# Reading a minibinder interface on Thioclava cytochrome c

The target is cytochrome c from Thioclava: MRKSLLALTFLLPATAVLAQSPEDAVKARQGYFEMLGAQMAVLGPMAQGKIDFDATKAQIATDNIAALAKVNVAPLFMEGTSTDDMADTKAKPEIWSNMELFGEKATAFHEAAAEISAAAGSLETLQPAVGKLGGSCKGCHDEFRAK

The starting design is a 74-residue minibinder: RRRKFDYDKDKLTIKDLINFSRDYQDEYGDTEEAIEELKEELEEIKEDVSDNKELVDNIDGLKYNLEMALDKLR

The predicted pose of the binder on its target:
């Protein structure tokens, strides 16, 4: 009865958890950006006057963006997870060859996202904050997201 | 088809940009052609006000929303 050898199999999970797969990292960052996109789908039409301003819905969406901005997503951008390496991503290889510009775009996003919760109380404050956040999204996507 | 946006670049506001974009879409619809023409007009304005970071950021935000709308048409 060699049941003690099977216990060694259960002792490895902690070290295996530290070795994140490229595929799992890509799925995680895609989900993160989908959550952001869902918040923008609420705020964009309000800011443009296409739907009525709703302070409660705006506060929820802006608070969600502020919470998402606190997540450090950098570990999810593993090398070897670009469009050159995998079919199931839109991340361009330029992310890793131009990391200074990628960092600048990430900073612009974090700045816009950090201030957006305070802007949700009125349409007048929400409009410029949503514009700044949307501009940060476009600035990164133009350089680093494949069509 | 395209409506000319008449503005003084030194007095242009974010609200002016939002109203222009909305009014353009209300007048010409949300077809791929109309959205692409609106994006071109916004890009010309962006070049004209390129030293005003706040306006540039908000023009890019408007263009981002238009690009999302194009994705749904395609």
């Amino acid at each position: 009865m060699r049941k003690s050898l099977l216990a060694l199999t259960f002792l490895l999970p902690a070290t295996a958890v530290l070795a994140q797969s490229p595929e799992d990292a890509v799925k995680a960052r895609q989900g993160y950006f989908e959550m952001l996109g869902a918040q923008m789908a609420v705020l964009g039409p309000m800011a443009q006057g296409k739907i009525d301003f709703d302070a409660t819905k705006a506060q929820i969406a802006t608070d969600n963006i502020a919470a998402l901005a606190k997540v450090n997503v950098a570990p999810l951008f593993m090398e070897g997870t670009s469009t050159d390496d995998m079919a199931d991503t839109k991340a361009k290889p330029e992310i890793w060859s131009n990391m200074e510009l990628f960092g600048e775009k990430a900073t612009a996003f974090h700045e816009a996202a950090a201030e957006i919760s305070a802007a949700a109380g009125s349409l007048e404050t929400l409009q410029p904050a949503v514009g700044k956040l949307g501009g940060s999204c476009k600035g990164c996507h133009d350089e680093f997201r494949a069509k | 088809r395209r409506r000319k946006f008449d503005y003084d670049k030194d007095k242009l506001t974010i609200k002016d940009l939002i109203n222009f974009s909305r009014d353009y879409q209300d007048e010409y619809g949300d077809t791929e052609e109309a959205i692409e023409e609106l994006k071109e007009e916004l890009e010309e304005i962006k070049e004209d006000v390129s030293d005003n970071k706040e306006l540039v950021d908000n023009i890019d935000g408007l263009k981002y929303n238009l690009e999302m709308a194009l994705d749904k048409l395609r």

The site is mostly helical. One side comprises the target's Met40, Gly44, Ala47 and Gln48, leading into a loop with Gly49 and Lys50. The other runs from Glu124 to Asp142, taking in Pro128, Val130, several glycines, Lys132 and Lys138, with Arg145 in the loop beyond. The binder meets this surface with its first and third helices.

The structures and the direction of each binding change all come from computation, with no measurement to confirm them. Each variant is built on, and compared with, the best design so far, which I call the baseline.

## The aromatic and aliphatic contacts

With arginine in place of the binder's Tyr64, predicted affinity is far lower. This tyrosine on the third helix lies against the target's Gly134, Cys137 and Lys138, whereas the arginine variant has no reliably predicted binding pose. Glycine leaves the helix backbone exposed, offering a surface that a flat ring can cover. Arginine probably gives up that fit while bringing a positive charge close to Lys138.

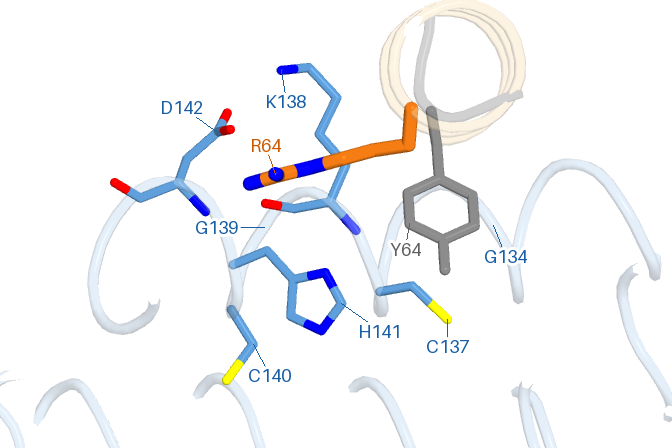
Arginine in place of Tyr64, overlaid on the earlier design's pose near target Gly134, Cys137 and Lys138, with the old side chain gray, the new one orange and target residues blue. Throughout, dashed lines are the polar contacts of just the one model drawn; only those that persist from model to model count as bonds in the text.

Putting lysine in place of Ile14, on the binder's first helix, also makes the modelled interface deteriorate sharply. The isoleucine rests on the target's Pro128, a pairing of two nonpolar side chains. With lysine, the model cannot settle on a placement for the binder. A plausible reading is that a flexible, charged residue is a poor cover for the proline ring.

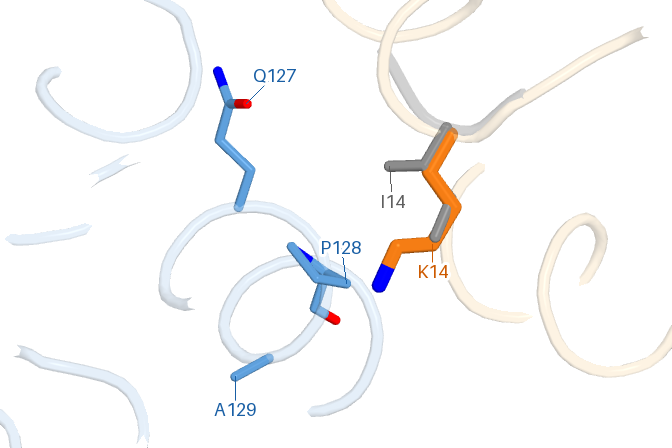
Lysine in place of Ile14, overlaid on the earlier design's pose beside target Gln127, Pro128 and Ala129.

## Polar residues facing Gln48, Lys50 and Lys138

Lysine in place of the binder's Asn65 has a negative predicted effect. The asparagine sits on the third helix against the target's Gln48, and the lysine variant yields no trustworthy pose. There are thus no new contacts to inspect, though a charge may be hard to accommodate where the two proteins come together.

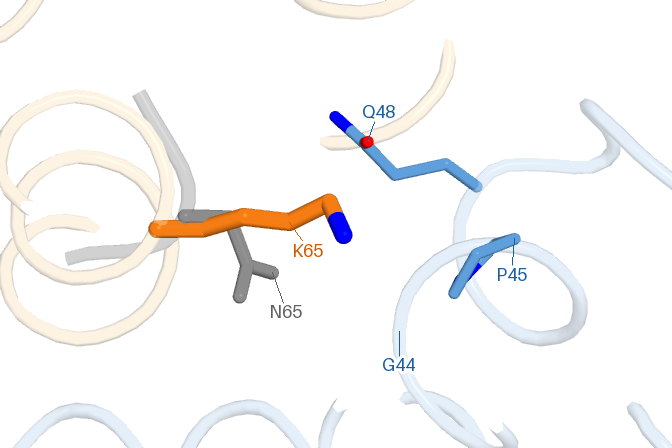
Lysine in place of Asn65, shown with target Gly44, Pro45 and Gln48.

Predicted affinity falls with arginine in place of Glu67, further along the same helix. The glutamate forms a salt bridge with the target's Lys138, although it also lies near the like-charged Asp142. Arginine loses the bridge and ends up near the target's Arg145. Elsewhere, the binder's Asp30 gains a salt bridge to Lys50, its Lys46 approaches Lys138, and its Asn65 comes away from Gln48. On balance, the loss seems to reflect trading an attractive pair for repulsive ones.

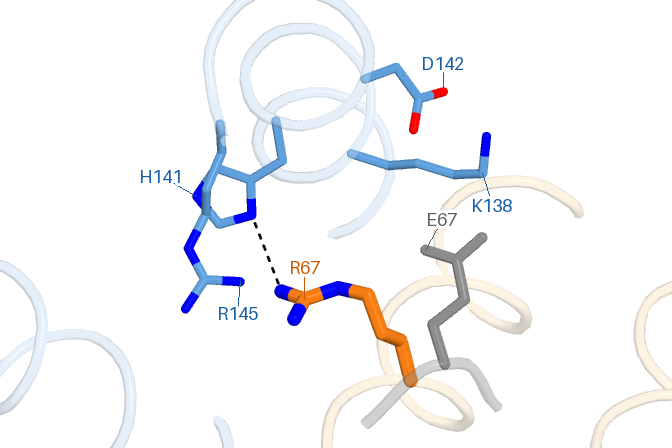
Arginine in place of Glu67, with target Lys138, His141, Asp142 and Arg145.

A binder with tryptophan in place of Gln25 is less likely to bind, by the model. From the first helix, the glutamine makes a hydrogen bond to the target's loop residue Lys50. Tryptophan only grazes Gln48 and Lys50, so it apparently surrenders a polar interaction without finding a surface for its large ring.

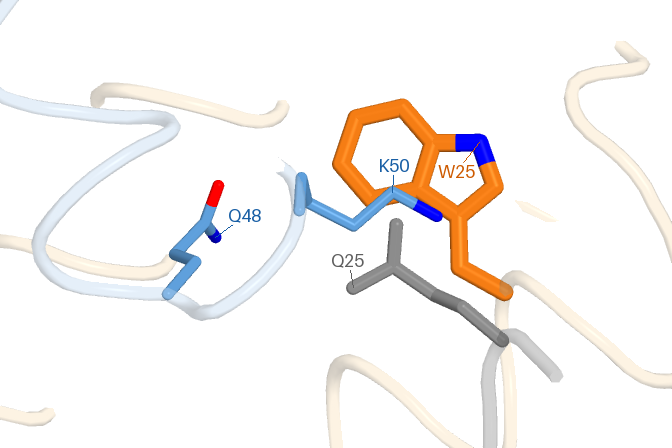
Tryptophan in place of Gln25, near target Gln48 and Lys50.

## Along the third helix

For glutamine in place of the binder's Gly61, the predicted effect is strongly negative. The glycine makes only glancing contact with the target's Gly131, Gly134 and Gly135, and once it is replaced no dependable pose emerges. Glycines facing one another let helices approach very closely, so the likely problem is lack of room. A residue that makes little contact can still matter by being small.

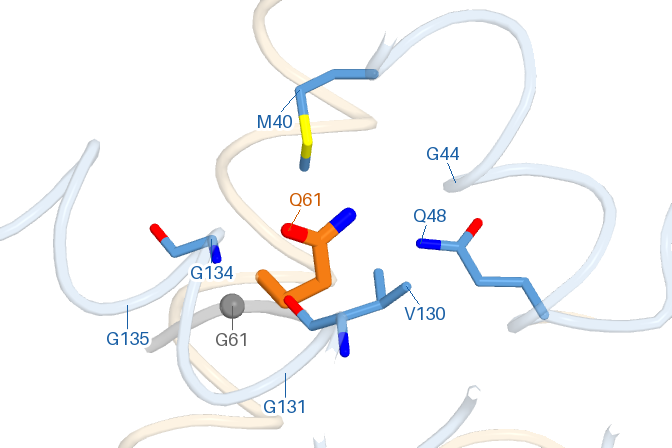
Glutamine in place of Gly61, with target residues including Val130, Gly131, Gly134 and Gly135.

Alanine in place of Glu54 leaves predicted affinity about the same. The binder's glutamate just brushes the target's Pro128, and alanine makes no persistent contact. This position appears to be peripheral, and the baseline keeps its glutamate.

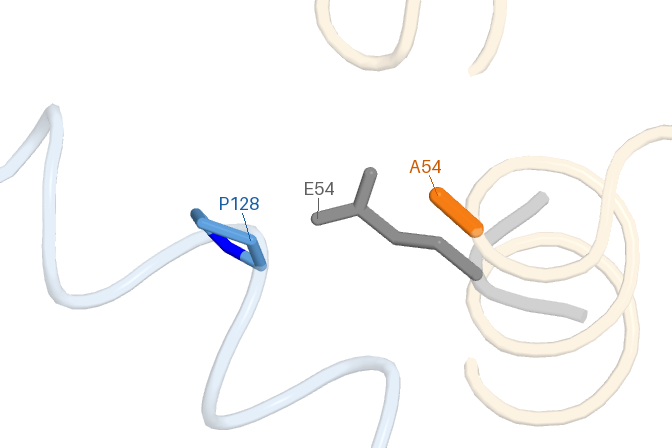
Alanine in place of Glu54, near target Pro128.

The modelled interface deteriorates with leucine in place of the binder's Glu67. Leucine has no lasting contact with the target, so both the salt bridge to Lys138 and the unfavorable approach to Asp142 disappear. Since a neutral residue and a positive one both lose here, the bridge seems to be worth more than the nearby repulsion costs.

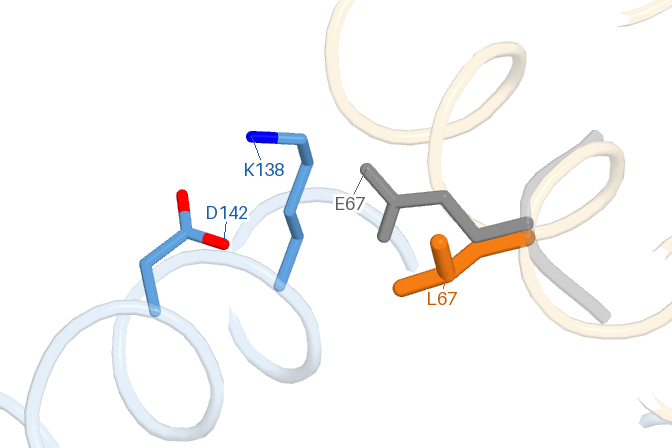
Leucine in place of Glu67, with target Lys138 and Asp142.

## The first helix around Gln48

Asparagine in place of the binder's Arg22 has an essentially neutral predicted effect. Arginine leans on the target's Gly49, while the shorter asparagine hydrogen-bonds to the backbone of Gln48. One modest interaction seems to substitute for another, and the mutation is not carried forward.

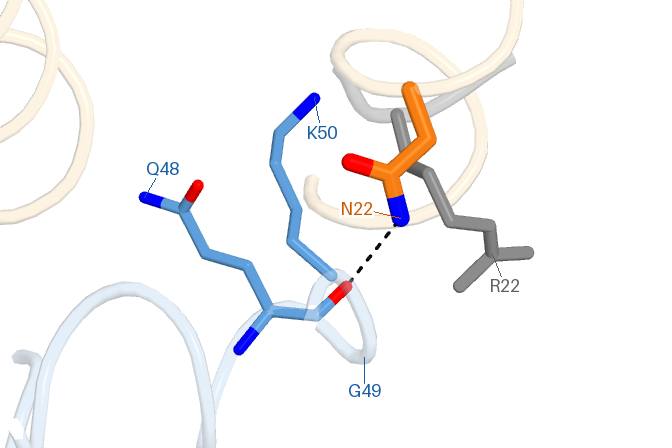
Asparagine in place of Arg22, beside target Gln48, Gly49 and Lys50.

With methionine in place of Ile18, the binder is about as likely to bind as before, by the model. Isoleucine touches the target's Gln48 and Gln127. Methionine keeps Gln48 but swaps Gln127 for Ala47, and the binder's Asn65 loses its own contact with Gln48. Either hydrophobic side chain appears adequate, so the isoleucine stays.

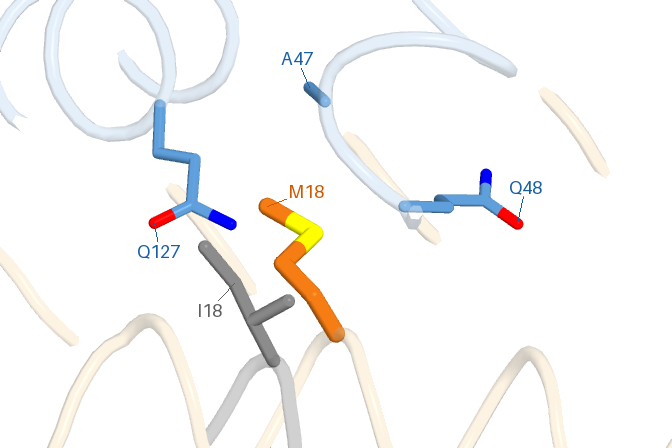
Methionine in place of Ile18, with target Ala47, Gln48 and Gln127.

## The third helix and the target's glycine-rich face

Predicted affinity rises with glutamate in place of the binder's Asp57. Aspartate is at the limit of contact with the target's Gly131, Lys132 and Gly135, whereas glutamate, longer by one methylene, settles against Lys132. The extra reach probably helps, and a negative charge suits a lysine neighbor, although the modelled contact is packing and no salt bridge is seen. This variant becomes the baseline.

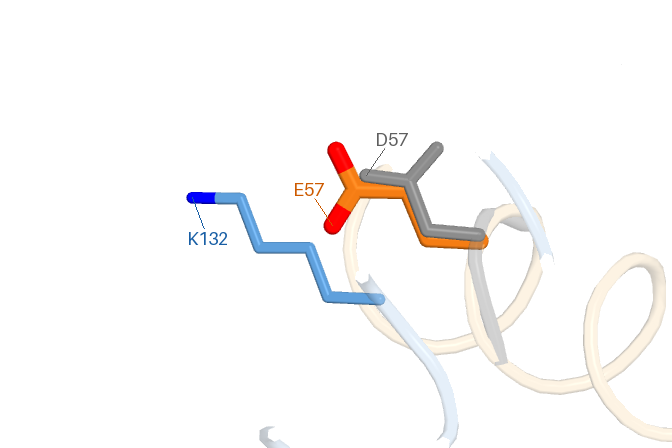
Glutamate in place of Asp57, next to target Lys132.

On this new baseline, arginine in place of Tyr64 again sends predicted affinity far down. The binder's tyrosine now touches the target's His141 as well as Gly134, Cys137 and Lys138, and the arginine variant once more lacks a credible pose. Glu57 evidently does not make up for losing the ring.

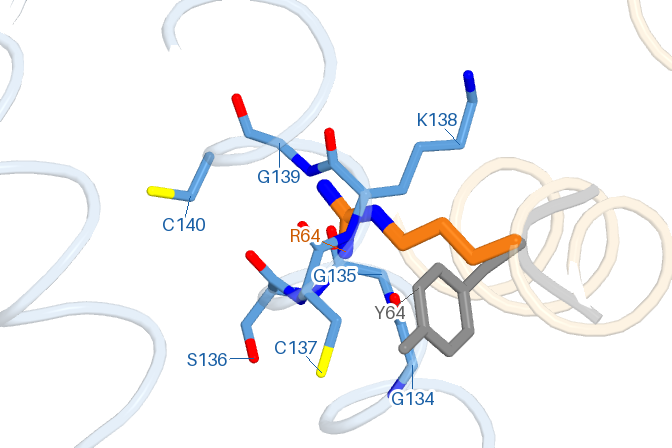
Arginine in place of Tyr64, overlaid on the earlier design's pose along the target stretch from Gly134 to Cys140.

With phenylalanine in place of the binder's Asn65, the modelled interface improves greatly. In this baseline the asparagine hardly reaches the target's Gln48. Phenylalanine sits against Met40, Gly44, Gln48 and Val130, spanning both sides of the site, and the binder's Met68 picks up a contact with the target's Ala41. The ring appears to fill a largely nonpolar hollow that asparagine leaves vacant, which would also fit the earlier loss with lysine. Phe65 joins Glu57 in the baseline.

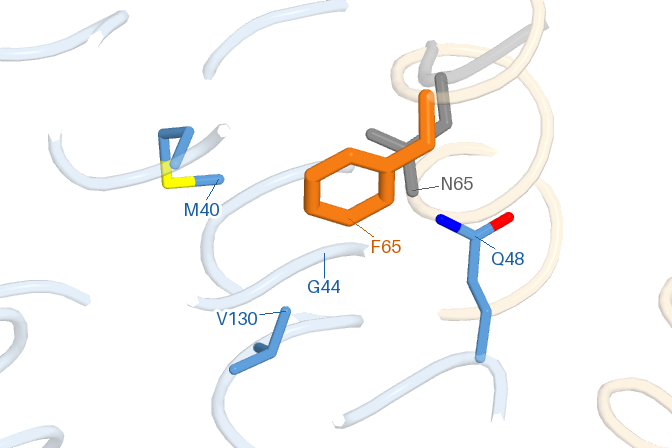
Phenylalanine in place of Asn65, among target Met40, Gly44, Gln48 and Val130.

## The N-terminal loop and the contact with Lys138

Methionine in place of Phe5 makes no appreciable difference to predicted affinity. The position lies in a binder loop, and neither side chain has a consistent contact with the target. The contact between the binder's Met68 and the target's Ala41 drops out, suggesting that it contributes little. The baseline is unchanged.

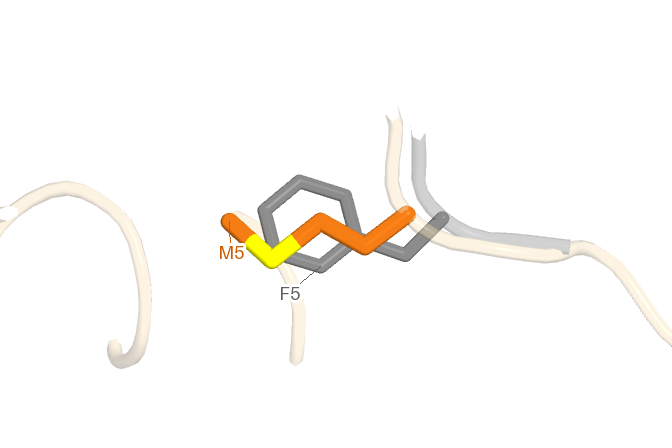
Methionine in place of Phe5, with no target residue close enough to be drawn.

The predicted effect of leucine in place of the binder's Lys63 is positive. The lysine lies against the target's Lys138, putting two positive charges close together. Leucine preserves the packing without the charge, and it suits the hydrocarbon stem of a lysine side chain. Relief of repulsion is the likely source of the gain, which comes even though Met68 loses touch with the target's Ala41. Leu63 is carried forward.

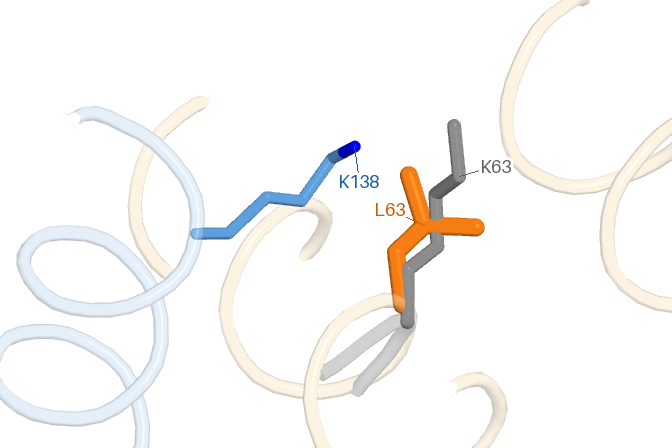
Leucine in place of Lys63, against target Lys138.

## The hollow between Met40 and Val130

Arginine in place of the binder's Phe65 lowers predicted affinity. It retains contact with the target's Gly44 and hydrogen-bonds to Gln48, but gives up Met40 and Val130 and brings its charge near Lys50. The binder's Ser21 and Arg22 also gain hydrogen bonds to Gln48, the latter through the target's backbone, while Tyr64 shifts from Met40 to Lys138. These added polar interactions apparently cannot repay the lost nonpolar packing and the new repulsion.

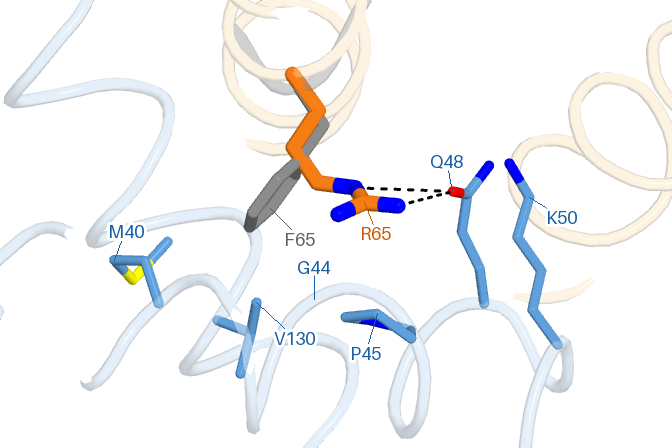
Arginine in place of Phe65, with target residues including Met40, Gly44, Gln48, Lys50 and Val130.

With tryptophan in place of Phe65, the design is less likely to bind, by the model. The larger ring touches the same target residues, Met40, Gly44, Gln48 and Val130, so the contacts alone do not explain the loss. It may simply fit the space less comfortably.

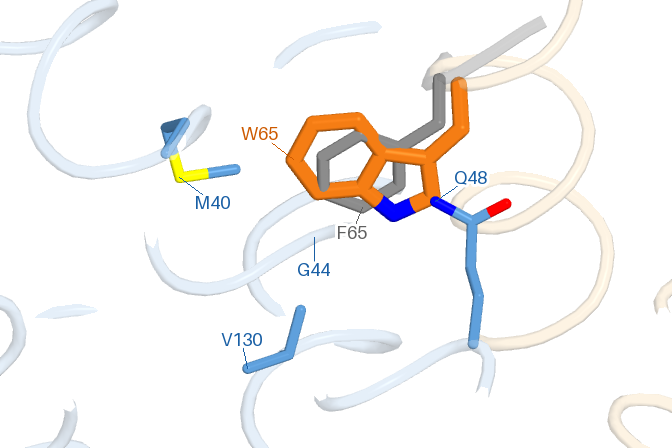
Tryptophan in place of Phe65, among target Met40, Gly44, Gln48 and Val130.

Predicted affinity is also lower with alanine in place of Phe65. Its methyl group only skims the target's Gln48 and leaves Met40, Gly44 and Val130 untouched. The binder's Tyr64 moves off Met40 and onto Lys138 and His141. Being nonpolar is evidently not enough, and the side chain probably needs the size to fill the hollow.

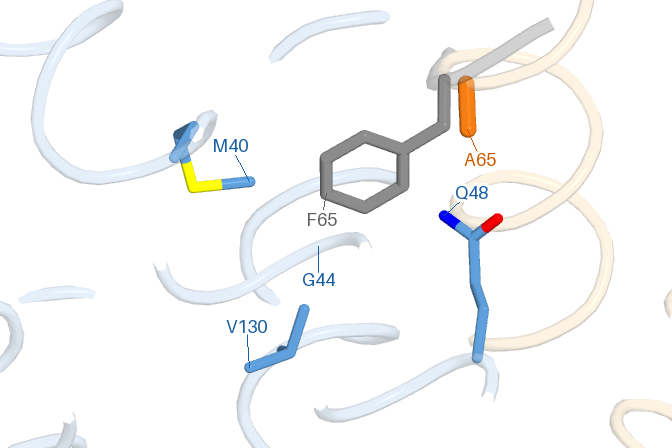
Alanine in place of Phe65, with target Met40, Gly44, Gln48 and Val130.

## The assembled interface

The best design has glutamate in place of Asp57, leucine in place of Lys63 and phenylalanine in place of Asn65. Its predicted affinity is far higher than that of the starting design, and its interface is modelled with confidence.

Its sequence is: RRRKFDYDKDKLTIKDLINFSRDYQDEYGDTEEAIEELKEELEEIKEDVSDNKELVENIDGLLYFLEMALDKLR

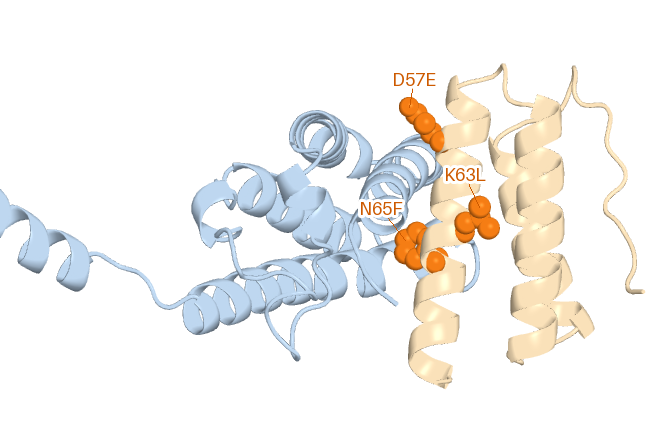
The whole final complex, with the target pale blue, the binder pale orange and the side chains that differ from the start as orange spheres.

The predictions favor a binder whose third helix carries neighboring aromatic rings. Phe65 occupies the space bounded by the target's Met40, Gly44, Gln48 and Val130, where it does better than asparagine, alanine, arginine or tryptophan. Tyr64 lies beside it on the target's Met40, Gly134 and Cys137. One turn back, the small Gly61 appears to let the helices come close.

Around that core, the predictions favor acidic or neutral partners for the target's positive charges: Glu57 against Lys132, and Leu63 and a salt-bridging Glu67 at Lys138. The final model also has the binder's Asp60 against Lys138 and its Asp71 bridging to Arg145, though neither is tested by mutation. On the first helix, the preference is for nonpolar Ile14 over the target's Pro128 and hydrogen-bonding Gln25 at Lys50. Binder positions 5, 18, 22 and 54 tolerate the substitutions tried.

The things to avoid, by the model, are positive charge at binder positions 14, 63, 64, 65 and 67, added bulk at 61, and hydrophobic replacements that remove the polar interactions at 25 and 67.